# Side-chain replacements in a minibinder for a sigma factor

The surface covered by this binder is a mostly helical face of an RNA polymerase sigma factor from Actinomycetes. It combines a patch of aliphatic and aromatic side chains with arginines, glutamines and acidic residues. The 64-residue minibinder lay against it mainly through its second helix, with some help from its third.

Target sequence: MDARPVPSLTDADDRTLAGRAADGDVRSFEVLVRRYSPLMRAYATRVLGSNDETDDVVQESFITAWQQLSTLADPSVVKSWLMRIVSRKSIDRIRARKLHVDIDDHEQEAPPSSTPPQIAEAHSRGAALSRALNDMPAEQRQCWILKEIAGYSYDDIARELDLPVSTVRGVLARARKNLIREMEAWR

Starting binder sequence: MTLEEEFNRLYDLAIRKASRLPGDERFEAYIILKIVRMAFFRNAGDPEGQRAFIDTLQEVYDSM

The predicted pose of the binder on its target:
């Protein structure tokens, strides 16, 4: 018996997976979950600072995505679309947390946990990217993920983070510089 | 056994099997199992649709 793996759904591109998932194919959606859960968890962890809220937000994001996938006009952009969903839910959680602190108790959380969700390949480019994102300032990380992963425009980022557009441009320029330096050092 | 009873029995088995997976795999499995469950119950009144999601649940179970 040949032990070589049979070509599988795991190797399919995002367009194929998202198109099939939009038609109700849960196995195609499962591949998208495995493919993008690490990135979505890394983002949510850095924004929220808690693994408890991270897992809930990522789970809610995939549930929402499953329910709304048929509305995605271009399935090839499913990655940035997923990142937009998790970004919105993460920001909503931050706003809700701030309201509770202002109303109930003055309780300041420590900076987000430095332990990101496990990345599938600890010694890969994905692991290096996760470490680089964890090492950069939170504002740079948030802007970079929204821009480069979630596909937000500068104006969208400015609106979502309540920052001037000029600040977003500067923050992104610095984030790119830091990421390039970190990735080259990892080599 | 009704379709719902058949689904719920397999679902309970699938949840127990998923609970033994390593952290990230377990988290991902729980997401998929929840989605399959939602899809099954959304197809109430459509026995062929519900049967298809029982089959899907079996495939997910076997792949864990």
């Amino acid at each position: 018996m040949d032990a070589r793996p049979v070509p599988s759904l795991t190797d399919a591109d995002d367009r194929t997976l998202a198109g099939r998932a939009a038609d109700g194919d849960v196995r195609s959606f499962e591949v998208l979950v495995r493919r993008y859960s690490p990135l979505m968890r890394a983002y949510a962890t850095r924004v929220l600072g808690s693994n408890d809220e991270t897992d809930d937000v990522v789970q809610e994001s995939f549930i929402t995505a499953w329910q709304q996938l048929s509305t995605l006009a271009d399935p090839s952009v499913v990655k940035s679309w997923l990142m937009r969903i998790v970004s919105r839910k993460s920001i909503d959680r931050i706003r809700a947390r701030k309201l509770h602190v202002d109303i109930d108790d003055h309780e300041q959380e420590a900076p987000p946990s430095s332990t990101p969700p496990q990345i599938a390949e600890a010694h890969s480019r994905g692991a290096a990217l996760s470490r680089a994102l964890n090492d950069m300032p939170a504002e740079q990380r948030q802007c970079w993920i929204l821009k480069e992963i979630a596909g937000y425009s500068y104006d969208d980022i400015a609106r979502e983070l309540d920052l001037p557009v000029s600040t977003v441009r500067g923050v992104l320029a610095r984030a790119r510089k830091n990421l390039i330096r970190e990735m080259e050092a990892w080599r | 056994m009704t379709l719902e009873e058949e689904f719920n029995r397999l679902y309970d088995l699938a949840i127990r099997k998923a609970s033994r997976l390593p952290g990230d795999e377990r988290f991902e499995a729980y997401i998929i199992l929840k989605i399959v469950r939602m899809a099954f119950f959304r197809n109430a009144g459509d026995p062929e649709g519900q049967r298809a999601f029982i089959d899907t649940l079996q495939e997910v179970y076997d792949s864990m």

Every structure here was predicted, and every verdict on binding came from scoring those models, with nothing measured. Each candidate carried one replacement in the binder and was compared with the working design, the best one up to that point.

## K34->S

Binder K34, on helix 2, hydrogen-bonded to target Q59 and lay against both Q59 and I63. The candidate with serine was far inferior by the score and was dropped. Serine kept the hydrogen bond but lost the packing, which suggests that lysine's long carbon chain mattered more than that polar link.

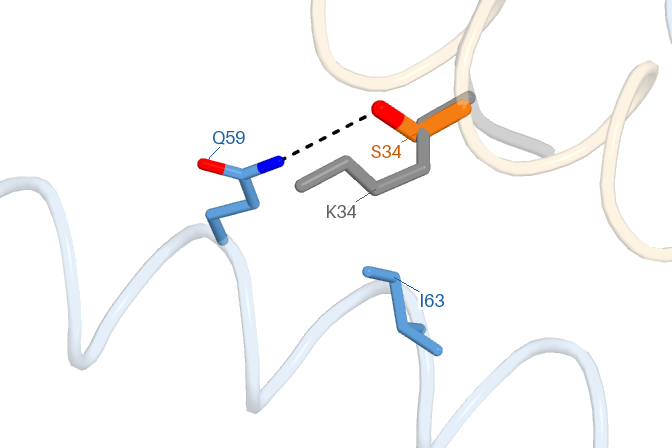
K34->S beside target Q59 and I63, with the old side chain in gray, the new one in orange and target residues in blue. In every panel, a dashed line is a polar contact in that particular model; some don't hold up in repeat predictions, and the text doesn't count them.

## S63->D

Binder S63, on helix 3, only grazed target R27 and E30. Aspartate was predicted to be tolerated, with no real gain, so serine stayed. It formed a salt bridge with R27, while binder I35 picked up target V26. An exposed charge pair may earn little more than it costs in displaced water.

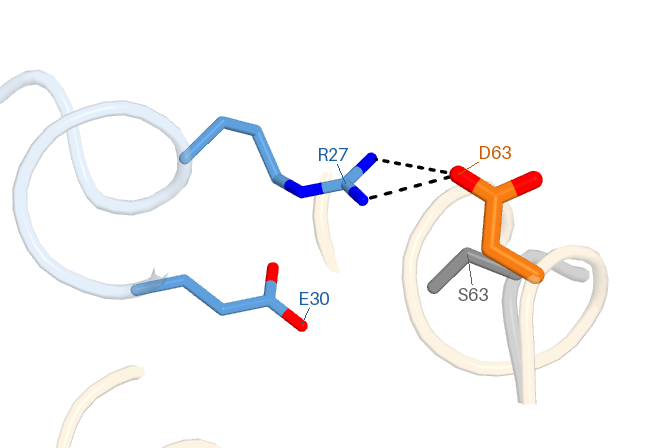
S63->D with target R27 and E30.

## V60->I

Binder V60, also on helix 3, made only glancing contact with target R27 and E30. The predicted effect of isoleucine was positive, and this candidate became the working design. I60 rested against R27, although binder V36 lost touch with target V26. The extra carbon probably helped it reach the arginine, whose stem offers a nonpolar surface.

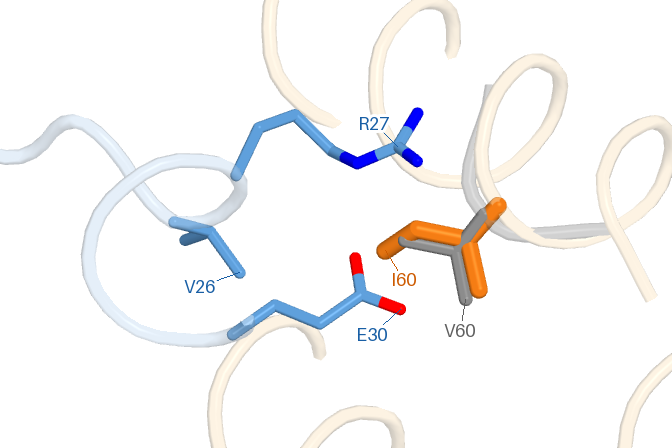
V60->I with target V26, R27 and E30.

## F53->Y

Binder F53, on helix 3, leaned on target V26. Tyrosine was predicted to be advantageous and was carried forward alongside I60. It kept the V26 contact and added a hydrogen bond to the backbone of target G24, in a loop. The hydroxyl likely supplied a polar anchor without sacrificing the ring's packing.

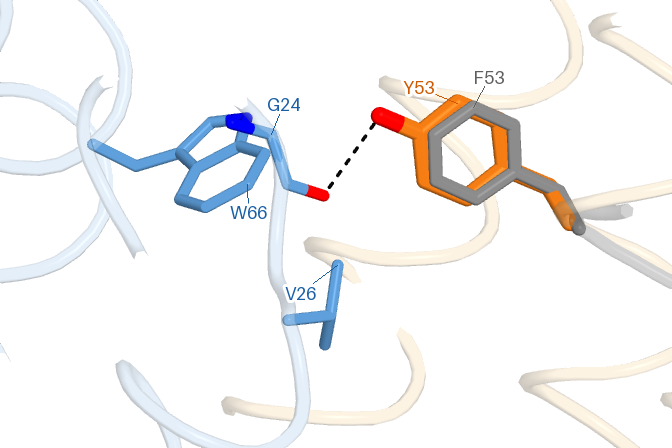
F53->Y with target G24, V26 and W66.

## E59->Y

Binder E59, on helix 3, formed a salt bridge with target R27. With tyrosine there, the candidate was expected to be a much weaker binder and was set aside. The ring lay against R27, but the salt bridge was gone, and binder T56 and I60 both lost their contacts with that arginine. One bulky neighbor seems to have disrupted several interactions.

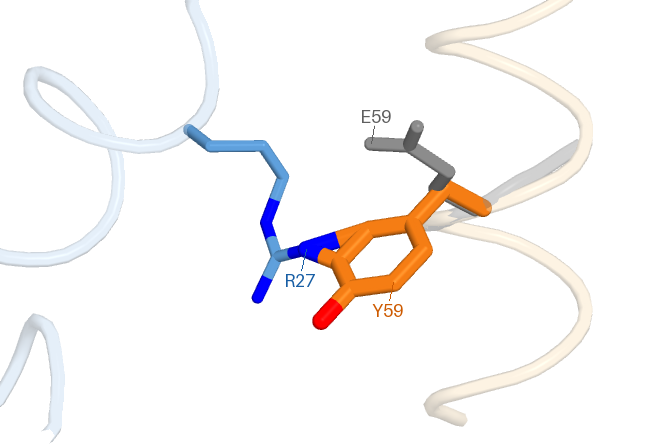
E59->Y with target R27.

## E59->D

This candidate shortened the same binder glutamate, the charge partner of target R27, to aspartate. The score was essentially unchanged, and E59 was retained. Aspartate preserved the salt bridge. Together with the tyrosine result, this suggests that the negative charge mattered more than its exact reach.

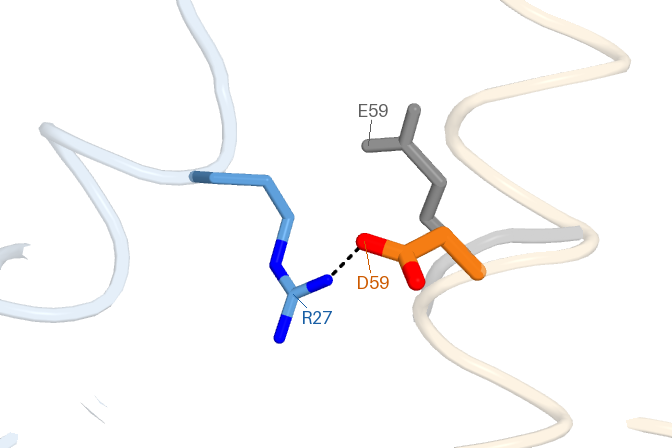
E59->D with target R27.

## E28->F

In the working design, binder E28 on helix 2 touched target V33 and R34, with a salt bridge to R34 and a hydrogen bond to S37. The predicted effect of phenylalanine was neutral, and it was not adopted. The ring settled against R34 and S37, and binder E25 took over the salt bridge, while binder I32 lost target F29 and V33. These gains and losses may have canceled out.

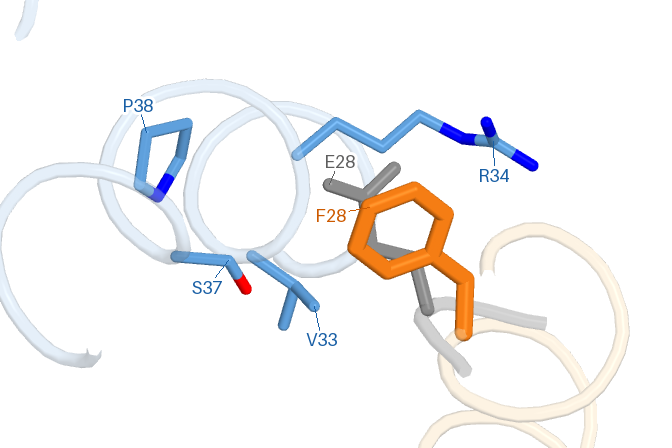
E28->F with target V33, R34, S37 and P38.

## E25->A

Binder E25, on helix 2, had no consistent contact with the target in the working design. Alanine scored about level with it, so the glutamate remained. Alanine made no lasting contact either, as expected for a position that contributed little to the interface.

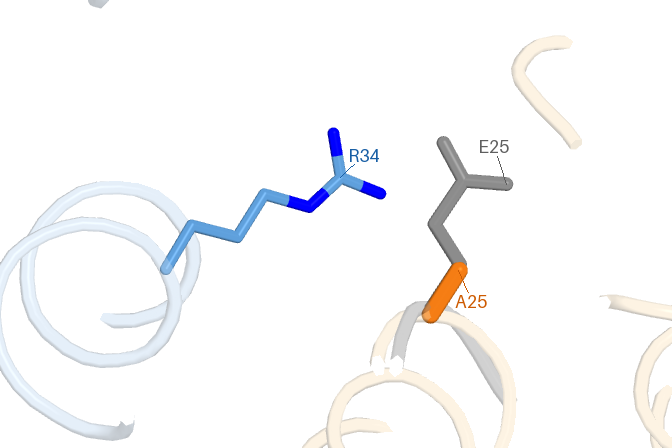
E25->A near target R34.

## F27->E

Binder F27, on helix 2, spread its ring across target R41, D55 and V58. Glutamate was predicted to be damaging and was rejected. Of those three partners it kept only D55, bringing two negative charges together, while binder E28 gained packing against target S37. Repulsion and the loss of the ring's broad surface probably both contributed.

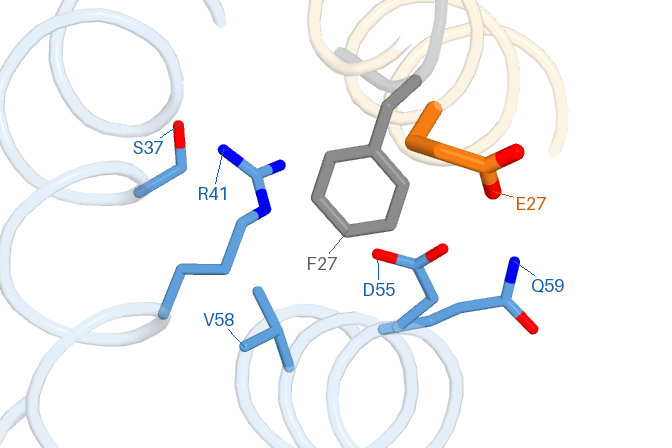
F27->E with target S37, R41, D55, V58 and Q59.

## I35->M

Binder I35, on helix 2, nestled among target V26, F29, I63 and W66. The methionine candidate was far inferior by the score and went no further. Its placement on the target was too uncertain for new contacts to be read. This hydrophobic cluster may need a compact, branched shape that flexible methionine cannot supply.

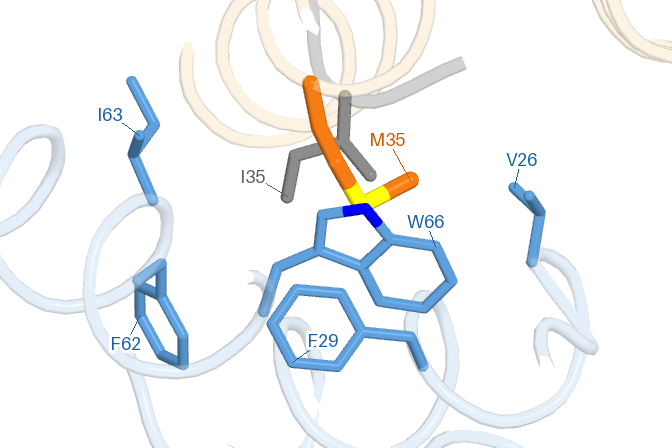
I35->M with target V26, F29, F62, I63 and W66.

## K34->Y

By this stage, binder K34 touched only target I63. The predicted effect of tyrosine was strongly negative, so lysine stayed. The ring still met I63, but binder M38 lost its contact with target Q67. With serine too short and tyrosine perhaps too bulky, the site may prefer a long, slender side chain, although both replacements also removed a positive charge.

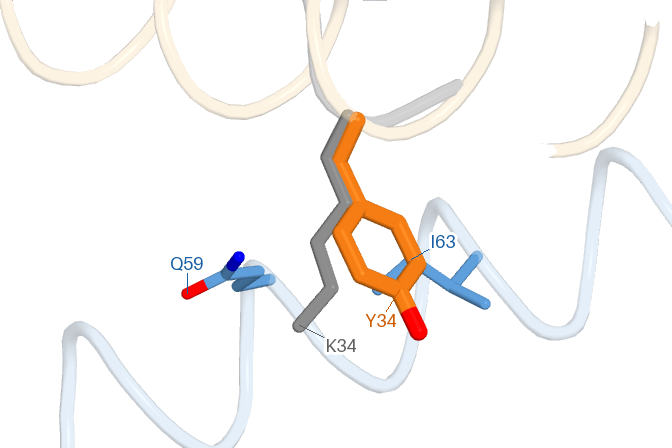
K34->Y with target Q59 and I63.

## E25->M

Methionine was next placed at binder E25, which still lacked a steady partner on the target. It was predicted to be tolerated but brought no advantage and was not kept. Like alanine, it found no stable contact, so added hydrophobic length apparently had nothing to engage.

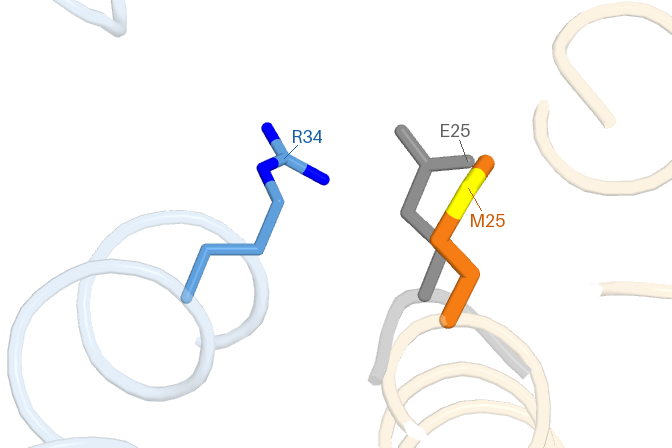
E25->M near target R34.

## T56->Y

Binder T56, on helix 3, sat against target R27 in the working design. The tyrosine candidate was expected to be a far weaker binder and was discarded. Y56 touched V26 and R27 and hydrogen-bonded to target E30, and binder K34 regained its packing and hydrogen bond with Q59. However, K34 lost target I63, binder I32 lost F29, and binder I60 lost R27. The large ring probably made its own contacts at the expense of the surrounding fit.

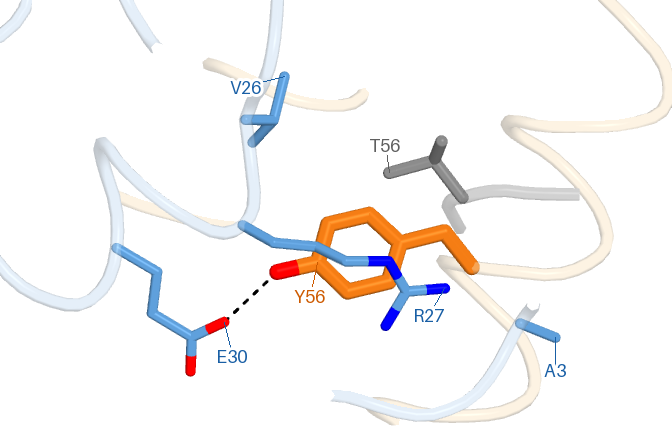
T56->Y with target A3, V26, R27 and E30.

## R42->M

Binder R42, on helix 2, just brushed target Q67. Methionine was predicted to be severely damaging, and arginine was retained. M42 had no persistent contact with the target. The loss of so faint a contact does not explain so large a drop.

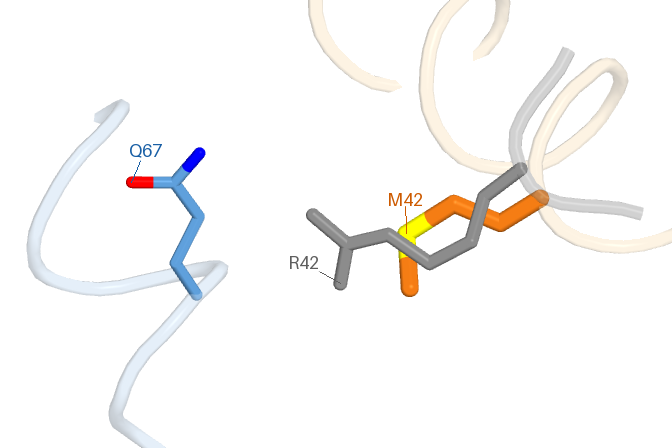
R42->M near target Q67.

## I60->M

Binder I60, introduced earlier, rested on target R27. Methionine was inferior by the score, leaving the working design unchanged. It still touched R27, so the contacts alone do not account for the difference. Isoleucine may combine the reach that valine lacked with a firmer shape than methionine offers.

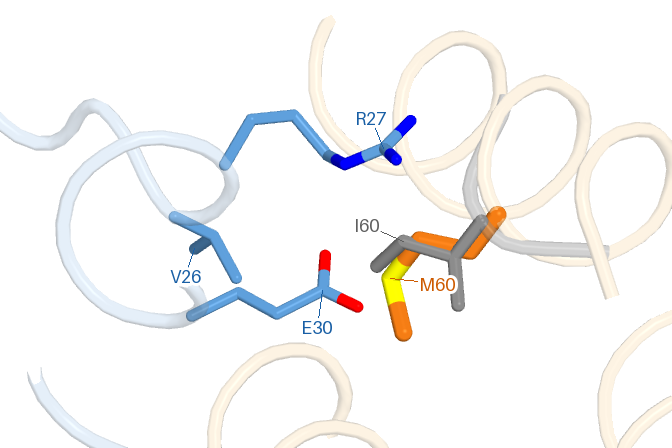
I60->M with target V26, R27 and E30.

## The resulting design

The best design overall carried V60->I + F53->Y, both on helix 3. It was far superior to the starting binder by the score, and its interface was predicted with confidence.

Final binder sequence: MTLEEEFNRLYDLAIRKASRLPGDERFEAYIILKIVRMAFFRNAGDPEGQRAYIDTLQEIYDSM

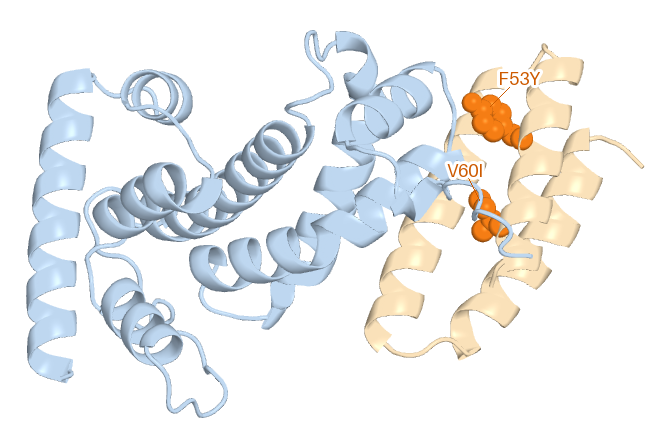
The whole final complex, with the target in pale blue, the binder in pale orange and the side chains that differ from the start as orange spheres.

## What this target wants from a binder

The predictions favor a closely fitted hydrophobic center on binder helix 2. Isoleucine at position 35 filled the space among target V26, F29, I63 and W66, and an aromatic ring at 27 covered R41, D55 and V58. Lysine was preferred at 34, beside target I63, and arginine at 42, for reasons that remained unclear. Binder I31, I32 and M38 extended the packing, and D24 paired with target R41, but none of these four was varied.

On helix 3, the models favor tyrosine at 53, which reached both target V26 and the G24 backbone. Around target R27, they favor a small residue such as threonine at 56, either acidic residue at 59 and isoleucine at 60. Binder positions 25, 28 and 63 accepted the replacements tried without improving.

The changes to avoid, by these predictions, are tyrosine at binder 34, 56 or 59, serine at 34, methionine at 35, 42 or 60, and a negative charge at 27 facing target D55. The predicted gains came from small additions that preserved a side chain's character while extending its reach.